A minibinder against a Sutterellaceae transcriptional regulator

Target sequence: MNETAKSFFRSLTAEEKDAVAAKCGINRRYLNNLIYGDKRHPGVKLAAKIERATSCRITREQLRPDVDWKLLSGIL

Starting binder: SNKLLSKKQIKKYLKLVGALFEDPISEGEVSKKDVKKLLKQIKKAKTKNDIKKIMNSFIKKHPHLKKLVRLVQ

Backbone model:
Amino acid sequence: MNETAKSFFRSLTAEEKDAVAAKCGINRRYLNNLIYGDKRHPGVKLAAKIERATSCRITREQLRPDVDWKLLSGIL
Amino acid sequence: SNKLLSKKQIKKYLKLVGALFEDPISEGEVSKKDVKKLLKQIKKAKTKNDIKKIMNSFIKKHPHLKKLVRLVQ
């Protein structure tokens, strides 16, 4: 995960982190593992939800750099 | 946009569309059978516009996907 995204998430209060998880429909532990861990990546939908929940401070491109988001958007 | 797609470009679109419906899938209302049928249609596409028409038709058949599409757009 991108260090800027980790730093932003780290700067949030516990309450703010819980709010992000709730907006995404996931538990806080799972969100922590996605942001800080090396073993998991979100699906396309969840990546977009995290981006929205953080007002683009954590982006879909940071969460899924392997996905060509512009190309995907262009066929929808 | 109407240029003929190479085999490599088709594979790229197949991967992207597959990723849209991969795990974890919380959309729930699209069967694996329907996704496989969608991917088969994309394999036969000639242009990007063909893929866009195929995707639009699929979304019309599964209107609950409109929220997912807006989120990703």
């Amino acid at each position: 995960m991108n260090e800027t995204a980790k730093s932003f998430f780290r700067s949030l209060t516990a309450e703010e982190k819980d709010a992000v998880a709730a907006k995404c429909g996931i538990n806080r532990r799972y969100l922590n593992n996605l942001i800080y861990g090396d073993k998991r990546h979100p699906g396309v939908k969840l990546a977009a939800k995290i981006e929205r929940a953080t007002s683009c401070r954590i982006t879909r491109e940071q969460l899924r750099p392997d996905v060509d988001w512009k190309l995907l958007s262009g066929i929808l | 946009s109407n240029k003929l797609l190479s085999k490599k470009q088709i594979k790229k679109y197949l991967k992207l569309v597959g990723a849209l419906f991969e795990d974890p899938i919380s959309e729930g209302e699209v069967s694996k059978k329907d996704v496989k049928k969608l991917l088969k249609q994309i394999k036969k596409a000639k242009t990007k516009n063909d893929i866009k028409k195929i995707m639009n038709s699929f979304i019309k058949k599964h209107p609950h996907l409109k929220k997912l599409v807006r989120l990703v757009q």

Nothing here was measured; all structures and effects on binding are computed predictions.

Step 1. Ala19Leu/Ile59Tyr/Val72Glu. Binder Ala19 grazes target Val44, and Ile59 grazes target Leu76. Binder Val72 lies against target Trp69, Leu72 and Leu76, with a backbone hydrogen bond to Arg60. Predicted engagement with the target fades, and the starting design stays. Leu19 meets target Val44 and Val67, but Glu72 holds no stable contact, probably because a carboxylate suits this hydrophobic patch poorly.

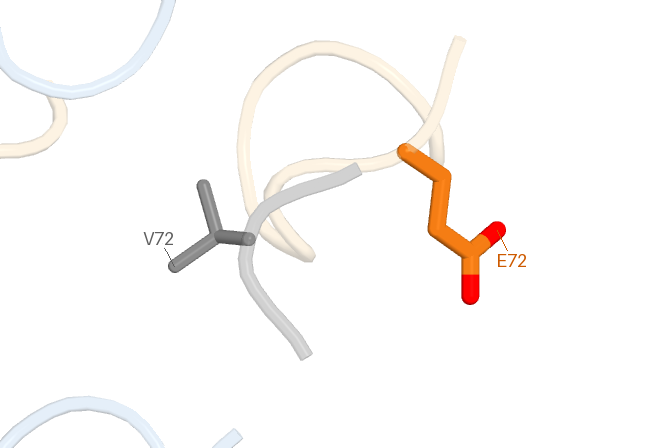
Val72Glu, with the old binder overlaid on the new pose and no target residue near enough to draw; close-ups show old side chains gray, new ones orange and target residues blue. Each close-up shows one of several predicted models, with close polar atoms joined by dashes; the text follows the consensus of the predictions, so the two can differ.

Step 2. Val17Leu/Leu20Lys/Ile51Glu. Binder Ile51 rests on target Ile75, which Val17 only brushes; binder Leu20 brushes target Val44 and Leu76. The variant is predicted to bind far worse and is dropped. No reliable pose emerges. Placing two charges beside nonpolar target residues is a plausible cause.

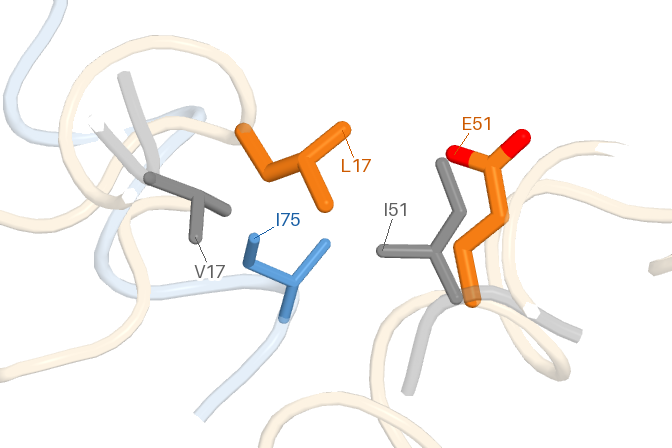
Ile51Glu and Val17Leu overlaid on the earlier pose, with target Ile75.

Step 3. Tyr13His/Ala19Leu/Lys48Glu. Binder Tyr13 contacts target Leu71 and Ile75, Ala19 grazes target Val44, and Lys48 contacts target Gly74 and Ile75. A possible affinity gain is predicted, making this the best design so far. His13 keeps both partners, Glu48 keeps Ile75, and Leu19 skims target Val44, Arg64 and Val67. Binder Lys12 gains target Asp68, while Glu22 loses its salt bridge to target Arg64. These small shifts do not clearly explain the gain.

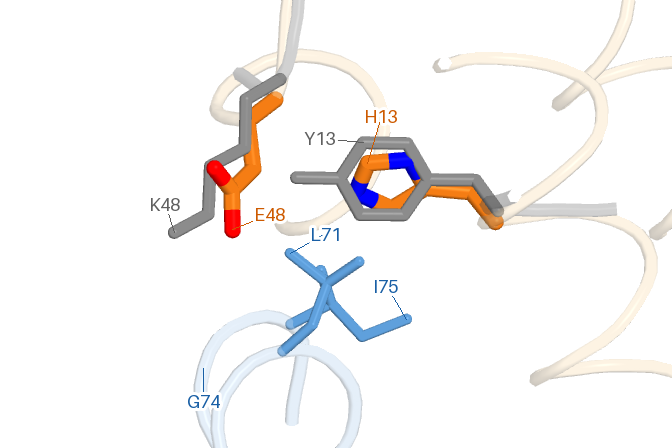
Tyr13His and Lys48Glu, with target Leu71, Gly74 and Ile75.

Step 4. Lys52Phe/Leu71Lys. Binder Lys52 lies on target Ile75, and binder Leu71, in helix 4, on target Lys49 and Arg52. Modelled binding is far weaker than for the best design so far, which stands. The pose shifts, Phe52 merely grazes target Gly74, and Lys71 has no lasting partner. Leucine can lie along the hydrocarbon stems of basic residues, whereas lysine may be repelled by their charges.

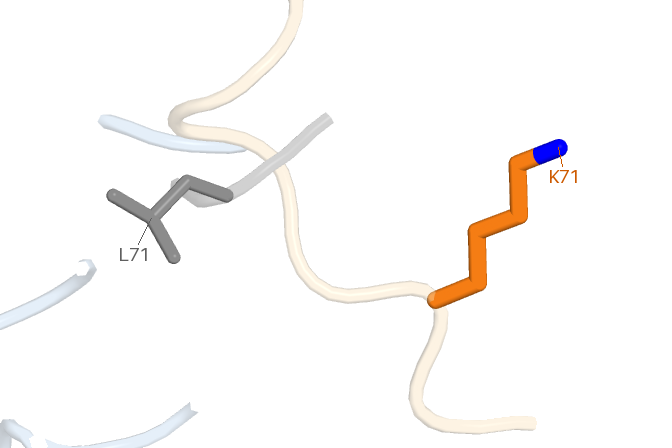
Leu71Lys, with the old binder overlaid on the new pose and no target residue in range.

Step 5. His13Phe/Asp23Gly/Val72Thr. Binder His13 contacts target Leu71 and Ile75; Asp23 skims target Gly43, Lys45 and Leu46; Val72 engages target Arg60, Leu72 and Leu76. Predicted association deteriorates sharply, and the mutations are discarded. In a shifted pose, Phe13 keeps its partners, Gly23 only brushes target Lys45, and Thr72 disengages. Threonine resembles valine in shape, but its hydroxyl may be costly to bury.

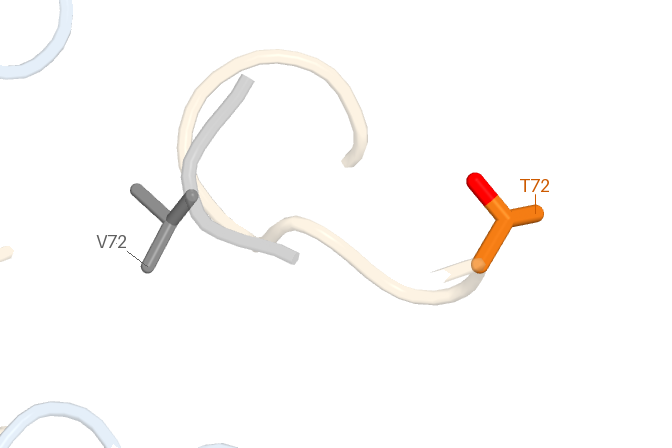
Val72Thr, with the old binder overlaid on the new pose and no target residue in range.

Step 6. Leu16Lys/Phe21Pro. In binder helix 1, Leu16 sits against target Leu71 and Leu72, while Phe21 has no regular partner. Computed engagement falls steeply, so neither mutation is kept. The binder cannot be placed with confidence. Lysine would bring charge against two leucines, and proline could disrupt the helix; either might suffice.

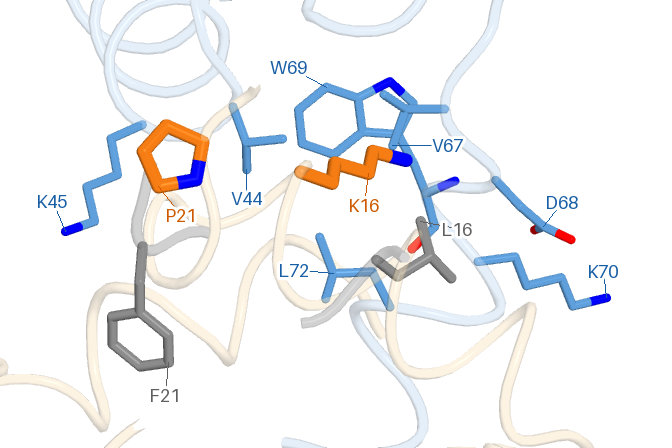
Leu16Lys and Phe21Pro overlaid on the earlier pose, with target residues including Val44, Asp68 and Leu72.

Step 7. Lys3Arg/Glu27Lys. Neither binder residue consistently touches the target at this stage, although Glu27 paired with target Lys45 in the starting design. The variant is expected to bind better and becomes the best design so far. Neither new side chain makes a stable contact. Binder Leu20 now reaches target Leu72, but the link to these mutations is unclear.

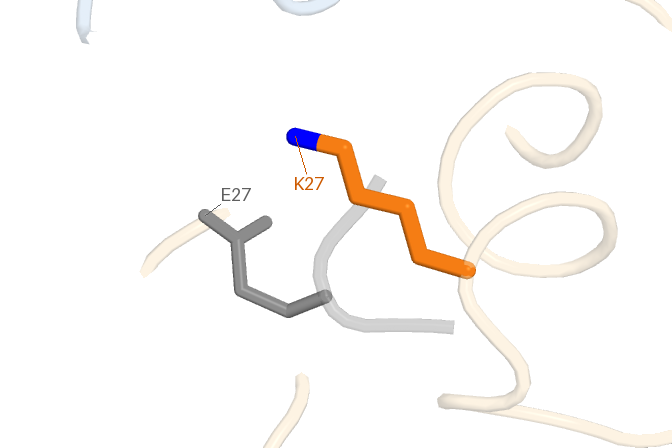
Glu27Lys, with the old binder overlaid on the new pose and no target residue in range.

Step 8. Pro24Ser/Ser26Lys/Asn56Lys. Binder Pro24 and Ser26 lack stable contacts, and Asn56, in helix 3, brushes target Leu76. Predicted affinity is about the same, and the step 7 design stays. The replacements contact no more than the originals did, consistent with peripheral positions.

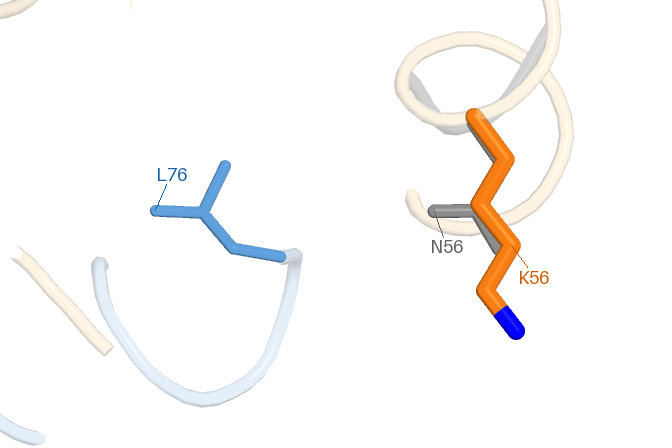
Asn56Lys, with target Leu76.

Step 9. Val69Ile/Gln73Phe. Both binder residues lie against target Leu76, and Gln73 also hydrogen-bonds to the Leu76 backbone and, through its own backbone, to target Ser73. Modelled binding is weaker, and the pair is set aside. Both replacements still touch Leu76, but the two hydrogen bonds disappear. Extra nonpolar bulk apparently does not compensate.

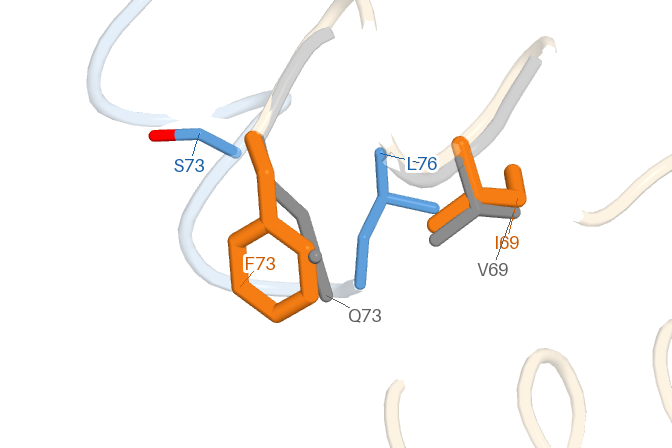
Gln73Phe and Val69Ile, with target Ser73 and Leu76.

Step 10. Glu48Lys/Lys52Phe/Val72Thr. Binder Glu48 and Lys52 contact target Ile75, while Val72 engages target Arg60, Leu72 and Leu76. Association is predicted to deteriorate greatly, and the step 7 design remains. Lys48 adds target Gly74 and Phe52 adds target Leu76. Thr72 keeps the backbone bond to Arg60 but loses both leucines, again suggesting that this position needs a nonpolar side chain.

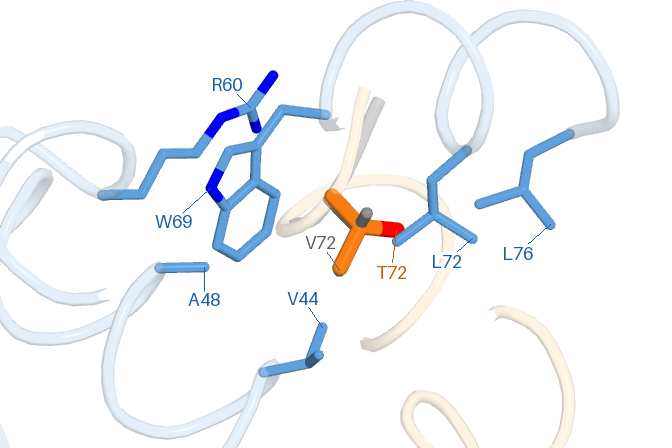
Val72Thr, with target residues including Arg60, Trp69, Leu72 and Leu76.

Step 11. Ser26Lys/Lys27Glu/Asn56Lys. Binder Ser26 and Lys27 have no regular partners, and Asn56 grazes target Leu76. Predicted engagement strengthens, giving a new best design so far. The restored Glu27 forms a salt bridge with target Lys45, which binder Pro24 now also touches. Both new lysines appeared in the neutral step 8, so the bridge is a plausible contributor. However, that step also changed Pro24, and step 7 improved while removing Glu27, so context seems to matter.

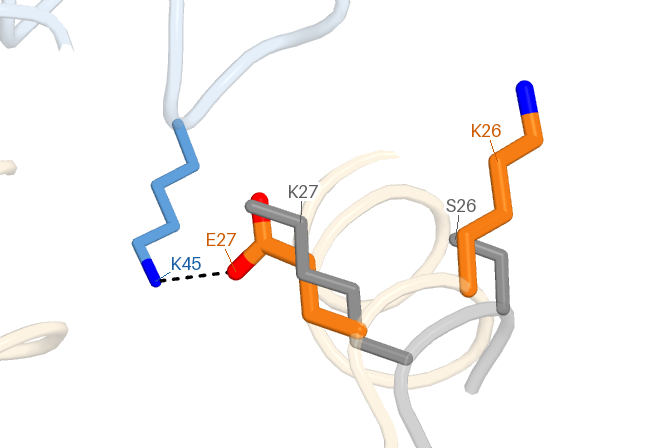
Lys27Glu and Ser26Lys, with target Lys45.

Step 12. Leu16Ala/Asp23Glu/Leu71His. Binder Leu16 contacts target Leu71 and Leu72. Binder Asp23 now lies against target Lys45 and hydrogen-bonds to the Leu46 backbone, while binder Leu71 covers target Ala48, Lys49 and Arg52. The variant is predicted to bind much worse and is not retained. No dependable pose is found. Losing both leucines probably removes much nonpolar contact, and the longer glutamate may misplace the hydrogen bond.

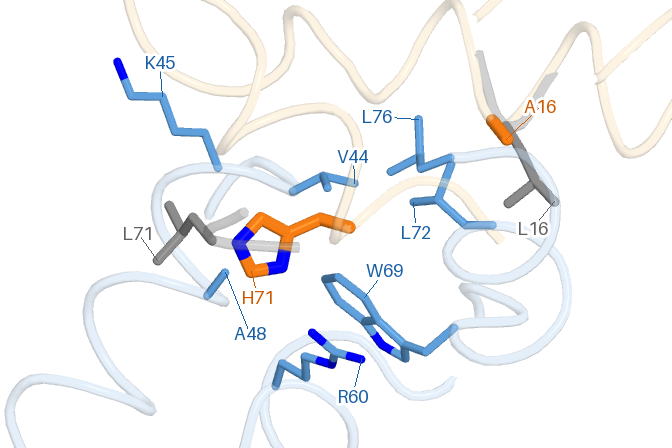
Leu71His and Leu16Ala overlaid on the earlier pose, with target residues including Ala48, Leu72 and Leu76.

Step 13. Asp23Ile/Leu68Gln. Both binder residues touch target Lys45, and Asp23 also bonds to the target Leu46 backbone. A large affinity loss is predicted, leaving the step 11 design in place. Gln68 still touches Lys45, but Ile23 disengages, and binder Pro24 and Glu27 lose Lys45 too. Isoleucine's side chain cannot accept a hydrogen bond, which may loosen this whole cluster.

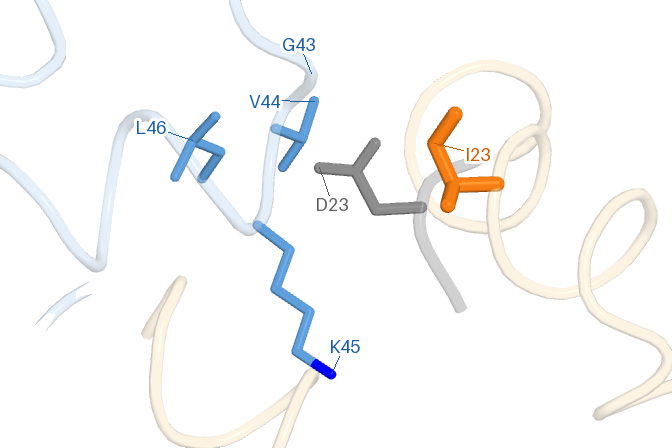
Asp23Ile, with target Gly43, Val44, Lys45 and Leu46.

Step 14. Arg3Lys/His13Met/Glu48Gln. Binder Arg3 has no regular partner, His13 contacts target Leu71 and Ile75, and Glu48 contacts target Ile75. Modelled binding is about as strong as before, and the best design so far is unchanged. Met13 keeps only target Leu71, and Gln48 keeps Ile75. Neither a ring at 13 nor a charge at 48 appears essential.

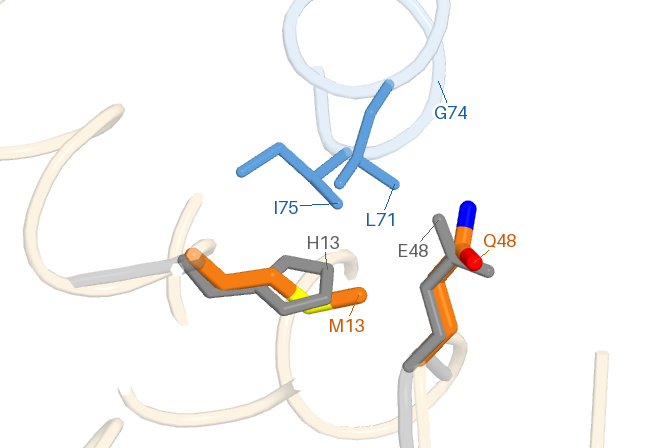
Glu48Gln and His13Met, with target Leu71, Gly74 and Ile75.

Step 15. Lys12Asn/Asp23His/Pro24Arg. Binder Lys12 forms a salt bridge with target Asp68 and touches target Leu71. Binder Asp23 and Pro24 contact target Lys45, with Asp23 bonded to the Leu46 backbone. Predicted association deteriorates severely, and the variant is dropped. Its pose is uncertain. The mutations plausibly break charge matching twice, removing the partner of Asp68 and putting arginine beside Lys45.

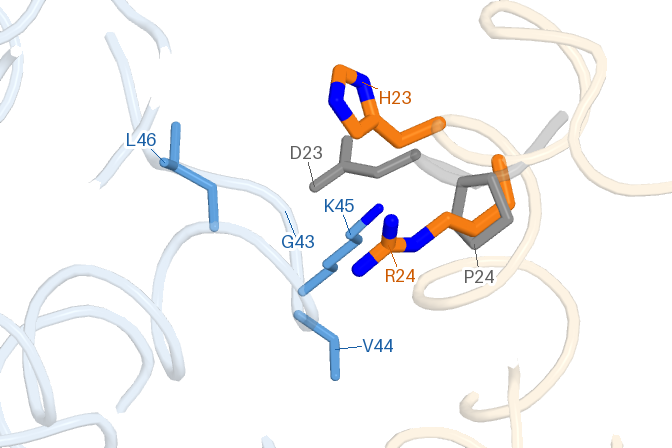
Asp23His and Pro24Arg overlaid on the earlier pose, with target Gly43, Val44, Lys45 and Leu46.

Step 16. Glu27Ile/Ile51Met/Arg70His. Binder Glu27 pairs with target Lys45, Ile51 rests on target Ile75, and Arg70 skims target Arg52. Computed engagement weakens, and the mutations are not kept. Met51 and His70 retain those contacts, but Ile27 only brushes Lys45. The lost salt bridge may contribute, although binder Pro24 and Glu48 also lose contacts.

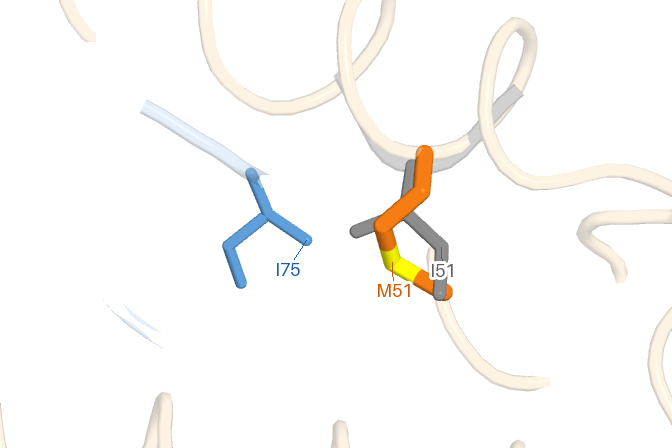
Ile51Met, with target Ile75.

The best design overall is that of step 11, carrying Lys3Arg/Tyr13His/Ala19Leu/Ser26Lys/Lys48Glu/Asn56Lys. It has a confidently modelled interface and is predicted to bind far better than the starting design.

Final binder: SNRLLSKKQIKKHLKLVGLLFEDPIKEGEVSKKDVKKLLKQIKKAKTENDIKKIMKSFIKKHPHLKKLVRLVQ

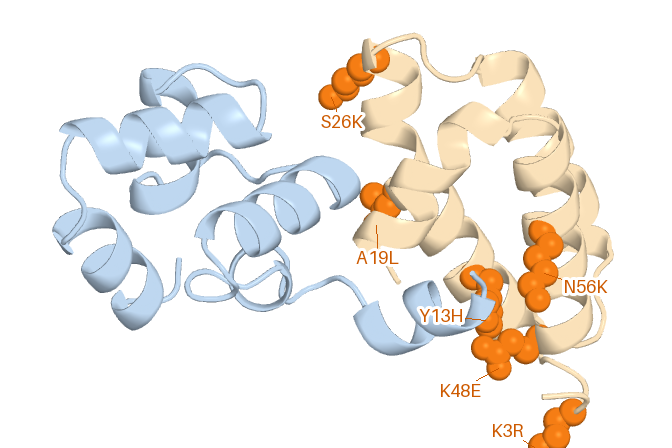
The final complex, with the target pale blue, the binder pale orange and side chains that differ from the start as orange spheres.

Because every step combines mutations, preferences at single positions are inferences. The predictions favor nonpolar cover for target Leu71, Leu72, Ile75 and Leu76, supplied by binder Leu16, Leu20, Ile51, Val69 and Val72. They also favor binder Leu71 across target Ala48, Lys49 and Arg52. Around this core they favor matched polar groups: binder Lys12 opposite target Asp68, Asp23 at the target Leu46 backbone, Glu27 and Glu29 near target Lys45, and backbone bonds from Val72 and Gln73 to target Arg60 and Ser73. Binder positions 3, 13, 26, 48 and 56 appear more tolerant. The predictions disfavor charged or polar replacements at binder positions 16, 20, 51, 71 and 72, shrinking Leu16, proline at 21, phenylalanine at 52 or 73, and every tested replacement of Asp23.